Q: The target is a polyhydroxyalkanoic acid system protein from Spongiibacteraceae: MANIQITHDYTMPADELKAKIDELAAEMAGRYQLQCTWSADNCMKFQRSGASGEIRINDGHLALSLKLGMMLGAFKSTIEKDMKKFLIDTIR

The starting antibody Fv is: VH: QVQLLQSGAELVRPGASVTLSCKASGYTFTGYIFHWVKQTPVRGLDWIGAFLPALDAAASNQKVKGRAILTADKSSSTAYMELRSLTSEDSAVYYCTRTDLFDYPEVWGTGTTVTVSS VL: DVLMTQTPLSLPVSLGGQASISCRSSQSLLDDDGDNPLEWYLQKPGQSPKLLIYKNRNRASGVPDRFSGSGSGTDFTLKISRVETEDLGVYYCFQTVHVPYTFGGGTKLEIK

This is the structural model for those sequences.
């Protein structure tokens, strides 16, 4: 089992943050065929058979978690690095 | 009907490199992970590594670190494995197999025999 | 690396008889969903491996119900009832929980 857990701090306004999270969700949906939906004002969920995840917003902090399916486990470090880079580059 | 067509047998010298190919037909190439598996009589089946076209990324078994280069060409729907610095221990049958992003190996290629001899 | 130990290495059986093949892992294969991502393959002479069982208990398409998988954690068994000539070959277990993914050493099923 391969789990990715990322925390990230931000200072941008809430409406700008949500737009950037929508951008990340679109990228993840295209790459991993995930269904991405806002389950609450502060929580984006990613869903597919055999994989799941979320981005949770907590006042200046993001928590991203992703549970990878069996055969994606070999790519865990690559996926984690790519997601960290996206957050650093786009969410300030 | 999904098929994985592998390149033909290779006879190579120690120290050389070889590139094996695995052509996918009958589906979109980018929706899958392509794995390479080595088979010898002594060790049986060994997972070598995998390539994920969606990320343009490879993952390899530590045993072959730096010697196995996994790539793919989306335009020809072909996955490749280059093995460098060959020794007699690399003589084997090499299979490609594919998986859905969240599944198990079900479709296997026919295998490519590599013989390393001096 | 997770070591997958198969026993026996060679299994002679009578046509119509039963076969039982053991696969043990050096680490638990139980995942967070309560599944065991352990597969069973049959490789007939001169052929590629063919999937029989996935996630320990599920038969692949076209696999007869005389094949069944059982066990959990570190101990797994493939059972074959009413063995037929098309069942001959080498059986491999394969784990996909821990990287690098690893196969068992194989069990050759043969007719007495």
């Amino acid at each position: 089992m391969a789990n990715i857990q990322i925390t990230h701090d931000y200072t941008m306004p809430a409406d700008e943050l949500k737009a950037k999270i929508d951008e990340l969700a679109a990228e993840m949906a295209g790459r991993y065929q995930l269904q991405c939906t806002w389950s609450a004002d502060n929580c984006m969920k990613f869903q597919r058979s055999g994989a799941s995840g979320e981005i949770r917003i907590n006042d200046g902090h993001l928590a991203l978690s992703l549970k990878l399916g069996m055969m994606l486990g070999a790519f865990k470090s690559t996926i984690e690095k790519d997601m960290k880079k996206f957050l650093i580059d786009t969410i300030r | 009907q999904v098929q994985l067509l592998q390149s033909g047998a290779e006879l190579v010298r120690p120290g050389a490199s070889v590139t094996l190919s695995c052509k996918a037909s009958g589906y979109t190439f980018t929706g899958y992970i392509f794995h390479w598996v080595k088979q010898t009589p002594v060790r049986g089946l060994d997972w070598i590594g995998a390539f994920l076209p969606a990320l343009d990324a490879a993952a390899s078994n530590q045993k072959v670190k730096g010697r196995a280069i996994l790539t793919a060409d989306k335009s020809s729907s072909t996955a490749y494995m280059e093995l460098r610095s060959l020794t007699s221990e690399d003589s084997a049958v090499y299979y490609c197999t594919r998986t859905d992003l969240f599944d198990y190996p079900e479709v296997w290629g026919t295998g490519t025999t590599v013989t390393v001899s001096s | 690396d997770v070591l997958m130990t198969q026993t026996p290495l060679s299994l002679p059986v009578s046509l119509g008889g039963q076969a039982s093949i053991s696969c043990r892992s050096s680490q638990s294969l139980l995942d967070d969903d309560g599944d065991n991502p352990l597969e069973w393959y049959l490789q007939k002479p001169g052929q590629s491996p063919k999937l029989l069982i996935y996630k320990n208990r599920n038969r692949a398409s076209g696999v007869p119900d005389r094949f069944s998988g059982s066990g959990s954690g570190t101990d797994f068994t493939l059972k074959i009832s009413r063995v037929e000539t098309e069942d001959l070959g080498v059986y491999y277990c394969f784990q996909t929980v821990h990287v690098p993914y690893t196969f068992g050493g194989g069990t050759k099923l043969e007719i007495k």

How does it sit?

A: Every structure and outcome here is a computer prediction, with nothing measured in a lab. Numbering is sequential along each chain; antibody residues carry VH or VL, and unlabelled ones are the target's.

The Fv gathers around a largely hydrophobic helical stretch, Met70 to Phe75. VH Ile33 lies against Met71, Leu72 and Phe75, CDR-H2 covers Phe75, and CDR-L3 meets Met70, Met71 and Ala74. VH Asp100 and VL Asp33 form salt bridges with Arg48 and Lys67, respectively.

Q: VL Thr96 rests against Met70 and Met71. Should I expect VL p.Thr96Asn to boost binding?

A: No, expect a decline. Asparagine keeps only Met71, and its polar amide probably suits methionines less than threonine's methyl group does. The starting design remains the working design.

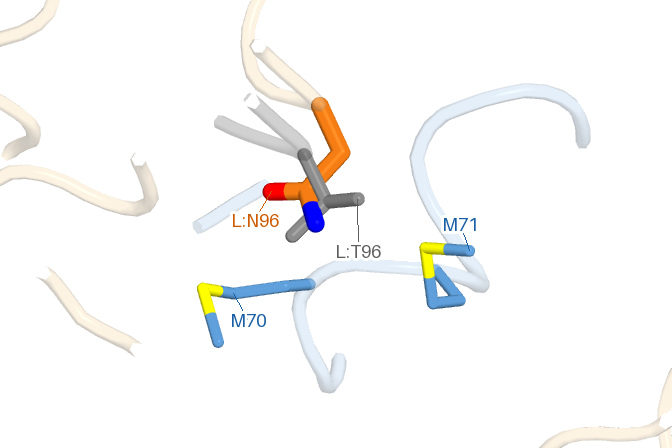
VL p.Thr96Asn beside Met70 and Met71, with the old side chain gray, the new orange and target residues blue. Throughout, dashed lines are the polar contacts of just the one model drawn; the description keeps to bonds found in a majority of the models.

Q: VH Ala57 contacts Phe75, VH Thr99 contacts Met71, and VL Tyr101 hydrogen-bonds to the backbone of Met70, Met71 and Ala74. Are VH p.Ala57Leu, VH p.Thr99Ser and VL p.Tyr101Trp together likely to strengthen binding?

A: Yes, likely, and all three enter the working design. The leucine spans Tyr32, Phe75 and Ile79, the serine grazes Met71, and the tryptophan lies against Met71 and Ala74 without tyrosine's hydrogen bonds. Broader hydrophobic coverage may explain the gain, though no single mutation can be credited.

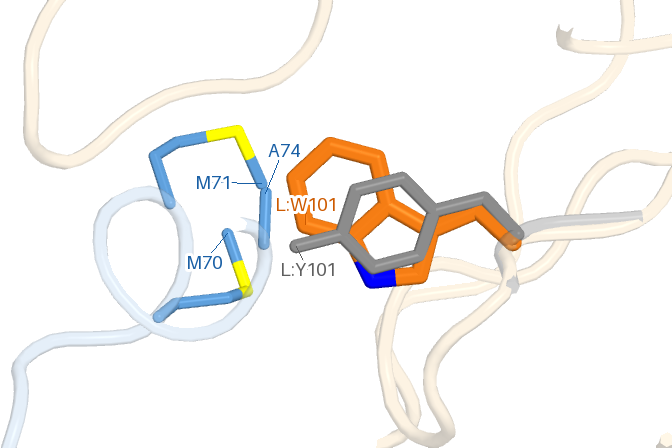
VL p.Tyr101Trp with Met70, Met71 and Ala74, the old binder overlaid on the new pose.

Q: VH Phe102 now lies against Gly50. Would VH p.Phe102Glu tighten or loosen the grip?

A: Neither, likely, so phenylalanine stays. Glutamate only brushes Ser49, Gly50, Met70 and Met71, suggesting the ring contributes little here.

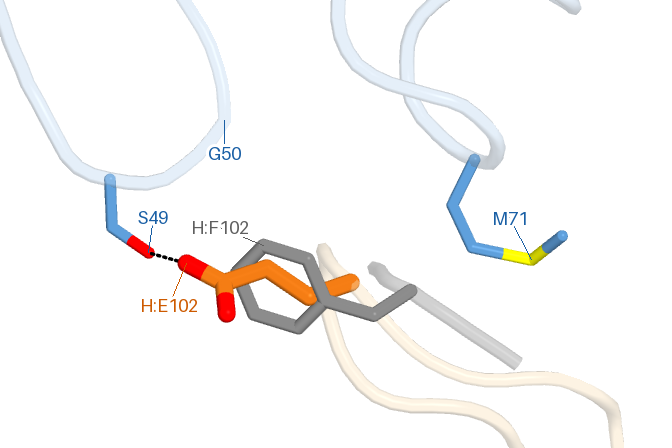
VH p.Phe102Glu near Ser49, Gly50 and Met71.

Q: VH Leu55 contacts Tyr32 and Gln33, it and VH Asp56 make backbone hydrogen bonds with Arg31, and VL Asp32 grazes Met1 and Asn3. Should I expect a boost from VH p.Leu55Ser, VH p.Asp56Asn and VL p.Asp32Ser?

A: No, expect a decline. VH Ser55 bonds to Arg31's backbone and keeps Tyr32 but loses Gln33; the other two make no lasting contact. Losing leucine's bulk may contribute.

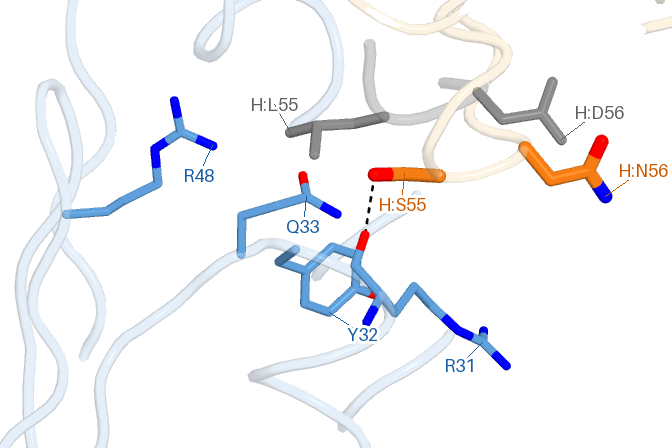
VH p.Leu55Ser and p.Asp56Asn near Arg31, Tyr32 and Gln33.

Q: VH Leu52 contacts Phe75, VH Ser99 brushes Met71, and VH Tyr104 brushes Met70 and Met71. Are VH p.Leu52Ile, p.Ser99Gly and p.Tyr104Phe likely to strengthen binding?

A: No, they probably weaken it greatly. The model cannot place the antibody reliably, leaving no contacts to explain why.

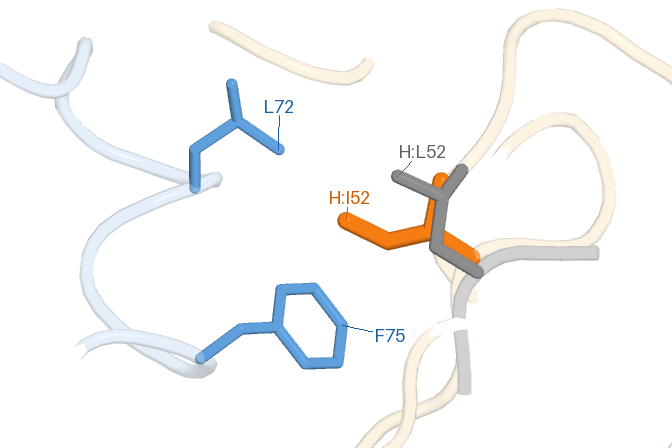
VH p.Leu52Ile with Leu72 and Phe75, the variant overlaid on the earlier pose.

Q: VH Asp56 bonds to Arg31, VH Asp103 skims Met70 and Met71, and VL Asp31 skims Met1. Would VH p.Asp56His, VH p.Asp103Glu and VL p.Asp31Ser tighten or loosen the grip?

A: Neither, likely, and none is kept. The histidine grazes Arg31, the glutamate grazes Met71, and the serine has no stable contact. These positions seem peripheral.

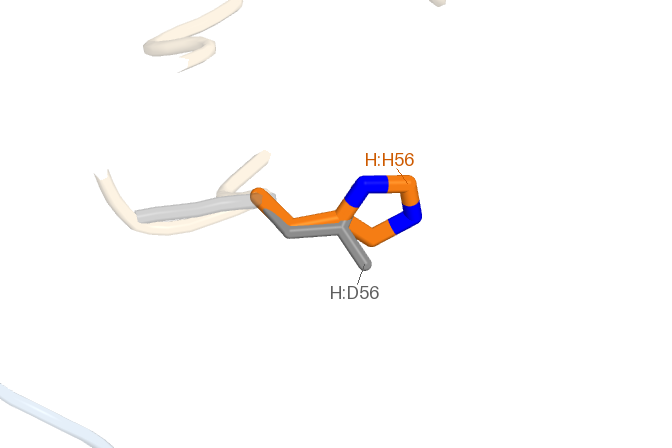
VH p.Asp56His, with no target residue close enough to draw.

Q: VH Leu57 bridges Tyr32, Phe75 and Ile79. Should I expect VH p.Leu57His to boost binding?

A: No, expect a decline. Histidine hydrogen-bonds to Thr78 but leaves all three hydrophobic partners. That bond apparently cannot replace the packing, which supports leucine's role here.

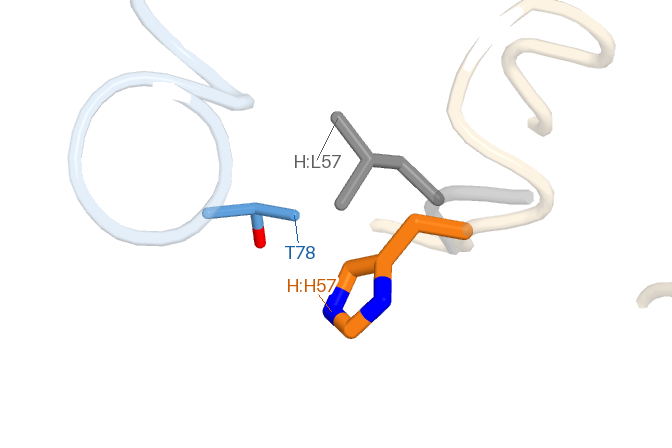
VH p.Leu57His beside Thr78, the old binder overlaid on the new pose.

Q: VH Tyr104 only skims Met70 and Met71. Is VH p.Tyr104His likely to strengthen binding?

A: Yes, likely, and it joins the working design. Histidine merely grazes Met71, while VL Asp31 replaces VL Pro37 against Met70. These contacts do not explain the gain.

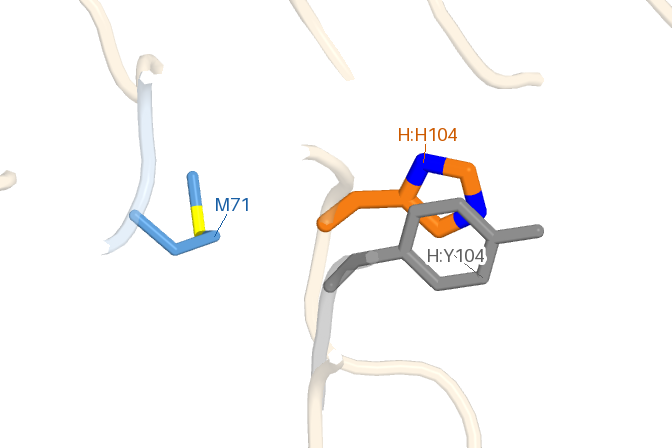
VH p.Tyr104His near Met71.

Q: VH Leu101 contacts Gly50 and Leu72 and bonds backbone to backbone with Met71. VH Asp103 grazes Met71, and VL Thr96 rests against it. Would VH p.Leu101Val, VH p.Asp103Glu and VL p.Thr96Pro tighten or loosen the grip?

A: Tighten it, the model predicts, so all three are carried forward. Valine keeps leucine's contacts and adds a backbone bond with Leu72, proline meets both Met70 and Met71, and glutamate only brushes them. The shorter valine may let the backbones pair more closely, while proline offers a nonpolar face, but their contributions cannot be separated.

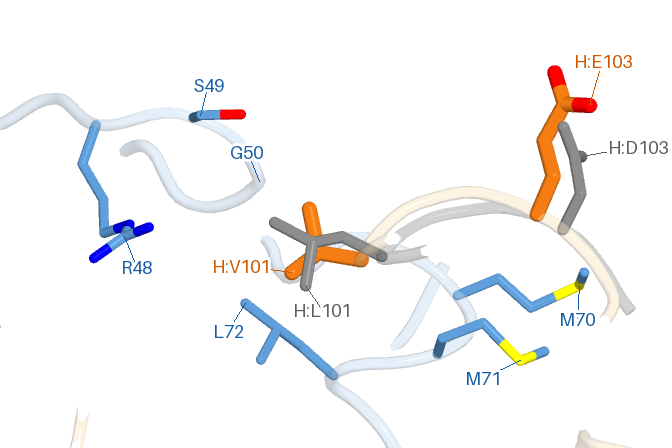
VH p.Leu101Val and p.Asp103Glu near Gly50, Met70, Met71 and Leu72.

Q: VH Leu52 sits against Phe75. Should I expect VH p.Leu52Lys to boost binding?

A: No, expect a decline. Lysine reaches Leu72 and Phe75 but brings its positive charge close to Arg48, a probable repulsion. VH Val101 also loses its bond with Leu72.

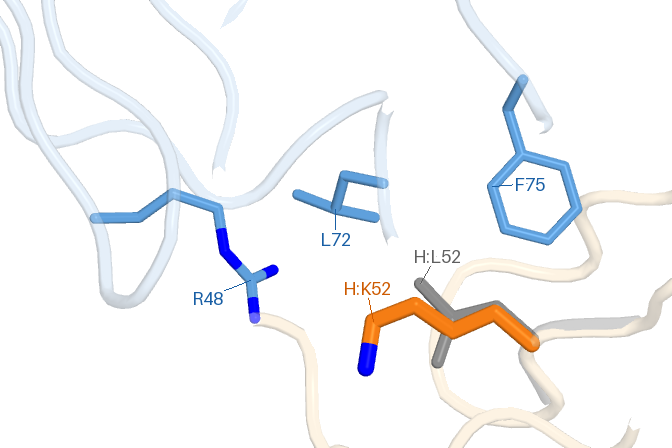
VH p.Leu52Lys with Arg48, Leu72 and Phe75.

Q: VL Asp33 now contacts Met1. Is VL p.Asp33Trp likely to strengthen binding?

A: No, it probably weakens it greatly. Tryptophan reaches Met1, Asn3 and Lys67, but hydrogen bonds from VL Asp32 to Asn3 and VH Asp56 to Arg31 disappear. A small acid plausibly suits this polar edge near Lys67 better than a bulky ring.

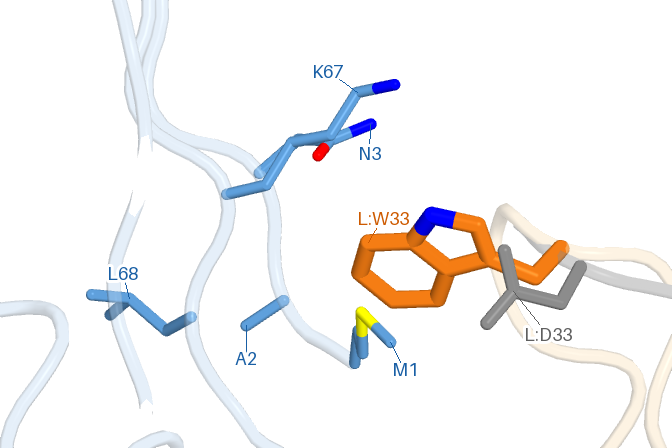
VL p.Asp33Trp with Met1, Asn3 and Lys67.

Q: VH Ala50 contacts Phe75, VH Val101 bonds with Met71 and Leu72, and VL Trp101 covers Met71 and Ala74. Would VH p.Ala50Trp, VH p.Val101Phe and VL p.Trp101Tyr tighten or loosen the grip?

A: Loosen it sharply, by prediction. The new tryptophan meets Ala74 and Phe75, and the tyrosine bonds to the backbone of Met70 and Ala74. The phenylalanine's backbone bonds shift to Met70 and Met71, and VH Leu57 loses Tyr32. Added bulk may disturb the fit.

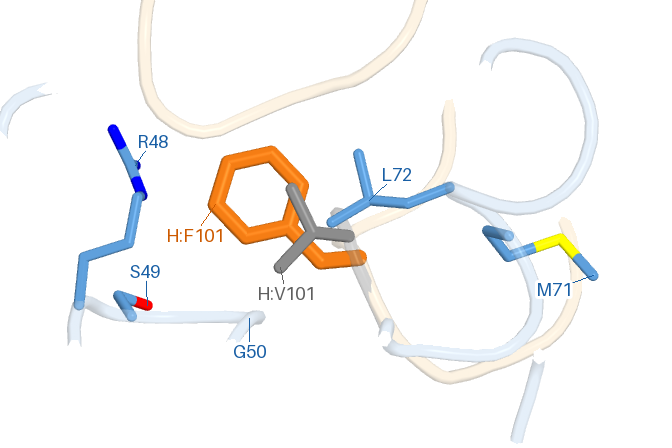
VH p.Val101Phe near Ser49, Gly50, Met71 and Leu72.

Q: VH Ile33 contacts Met71, Leu72 and Phe75, VL Asp31 bonds to Met1's backbone, and VL Pro96 meets Met70 and Met71. Should I expect a boost from VH p.Ile33Tyr, VL p.Asp31Val and VL p.Pro96Tyr?

A: No, expect a steep decline. No dependable arrangement emerges, so crowding of the helix by two tyrosines is only a guess.

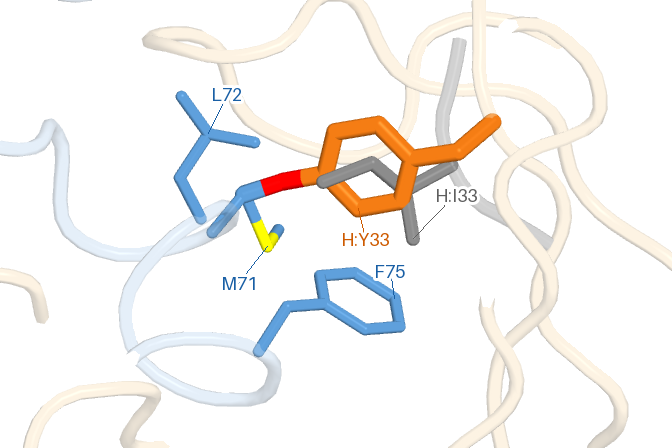
VH p.Ile33Tyr with Met71, Leu72 and Phe75.

Q: VH Leu55 bonds with Arg31 and contacts Tyr32, Gln33 and Arg48. VH Ala58 skims Phe75 and Thr78, and VH Ser99 now rests against Met71. Are VH p.Leu55Phe, p.Ala58Ser and p.Ser99Arg likely to strengthen binding?

A: No, they probably weaken it severely. The placement becomes uncertain, though a long, charged arginine could plausibly fit poorly against Met71.

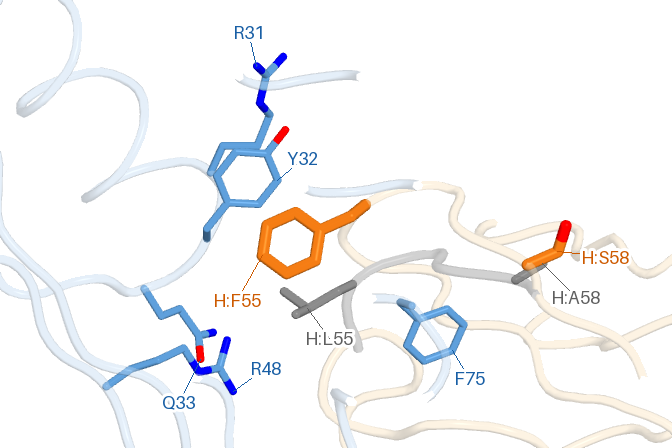
VH p.Leu55Phe and p.Ala58Ser near Arg31, Tyr32, Gln33 and Phe75.

Q: VH Ala59 contacts Phe75, VH Asp100 brushes Met71, and VH Val101 bonds with Met71 and Leu72. Would VH p.Ala59Met, p.Asp100Asn and p.Val101Leu tighten or loosen the grip?

A: Probably loosen it a great deal, and the model settles on no trustworthy complex. Leucine is tolerated at VH 101 in earlier designs, so it is unlikely to be the whole cause.

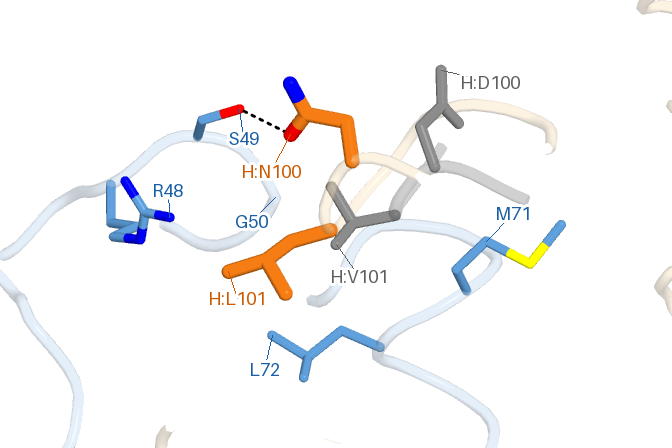
VH p.Val101Leu and p.Asp100Asn near Gly50, Met71 and Leu72.

Q: VH Ala58 skims Phe75 and Thr78, VH Ala59 contacts Phe75, and VL Asp31 bonds to Met1. Should I expect a boost from VH p.Ala58Leu, VH p.Ala59Leu and VL p.Asp31Thr?

A: No, expect a large decline. VH Leu58 grazes Phe75, VH Leu59 meets Ala74 and Phe75, and the threonine meets Met70. The antibody shifts, pulling VH Trp47 off Ala74 and VH Ala50 off Phe75, perhaps because there is little room for leucines.

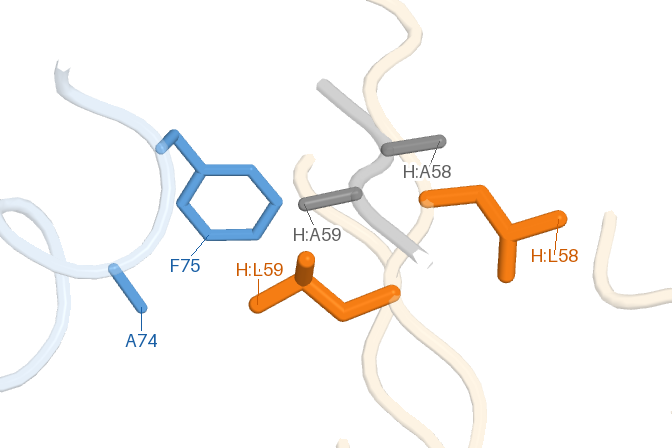
VH p.Ala59Leu and p.Ala58Leu beside Ala74 and Phe75.

Q: VH Ser99 and VL Trp101 contact Met71, the latter also Ala74, and VH Asp100 grazes Met71. Are VH p.Ser99Val, VH p.Asp100Ser and VL p.Trp101Tyr likely to strengthen binding?

A: No, they probably weaken it greatly. All three lose Met71, although tyrosine bonds to Ala74's backbone. VH Val101 loses both backbone bonds, suggesting CDR-H3 comes unseated.

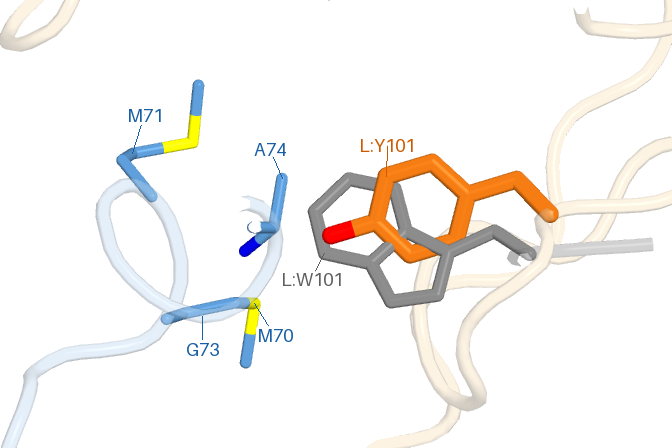
VL p.Trp101Tyr near Met70, Met71, Gly73 and Ala74.

Q: VH Phe51 brushes Phe75, VH Val101 contacts Gly50 and Leu72, and VL Asp32 bonds to Asn3. Would VH p.Phe51Pro, VH p.Val101Ala and VL p.Asp32Ile tighten or loosen the grip?

A: The prediction is a far looser grip. Alanine loses Gly50 and shifts its backbone bonds to Met70 and Met71, while isoleucine meets Met1 and Asn3 without a hydrogen bond. Proline still brushes Phe75 but may distort CDR-H2, which loses contacts with Arg31 and Tyr32.

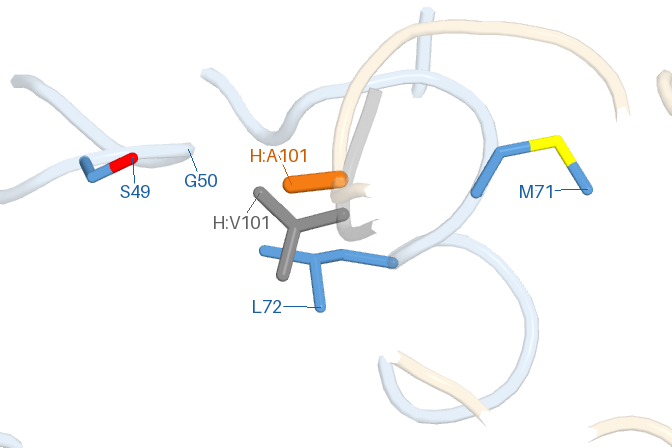
VH p.Val101Ala near Gly50, Met71 and Leu72.

Q: Which design is best overall?

A: The working design, predicted to bind far better than the start, with a confidently modelled interface. It carries VH p.Ala57Leu, p.Thr99Ser, p.Leu101Val, p.Asp103Glu and p.Tyr104His, plus VL p.Thr96Pro and p.Tyr101Trp: VH: QVQLLQSGAELVRPGASVTLSCKASGYTFTGYIFHWVKQTPVRGLDWIGAFLPALDLAASNQKVKGRAILTADKSSSTAYMELRSLTSEDSAVYYCTRSDVFEHPEVWGTGTTVTVSS VL: DVLMTQTPLSLPVSLGGQASISCRSSQSLLDDDGDNPLEWYLQKPGQSPKLLIYKNRNRASGVPDRFSGSGSGTDFTLKISRVETEDLGVYYCFQPVHVPWTFGGGTKLEIK

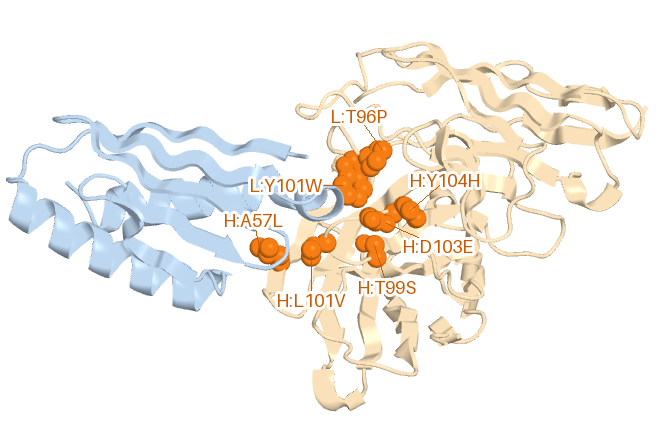
The final complex, with the target pale blue, the binder pale orange and changed side chains as orange spheres.

Q: What does this target want from a binder?

A: The predictions favor close nonpolar packing along Met70 to Phe75: aliphatic side chains at VH 33, 52 and 57, with proline at VL 96 and tryptophan at VL 101. They favor a compact valine at VH 101, its backbone paired with Met71 and Leu72, and histidine at VH 104 for unclear reasons. Mutations made in groups suggest, less firmly, leucine at VH 55 and small residues at VH 50, 59 and 99.

They disfavor positive charge near Arg48, trading hydrophobic packing for a polar group at VH 57 or VL 96, and replacing VL Asp33 with a bulky ring.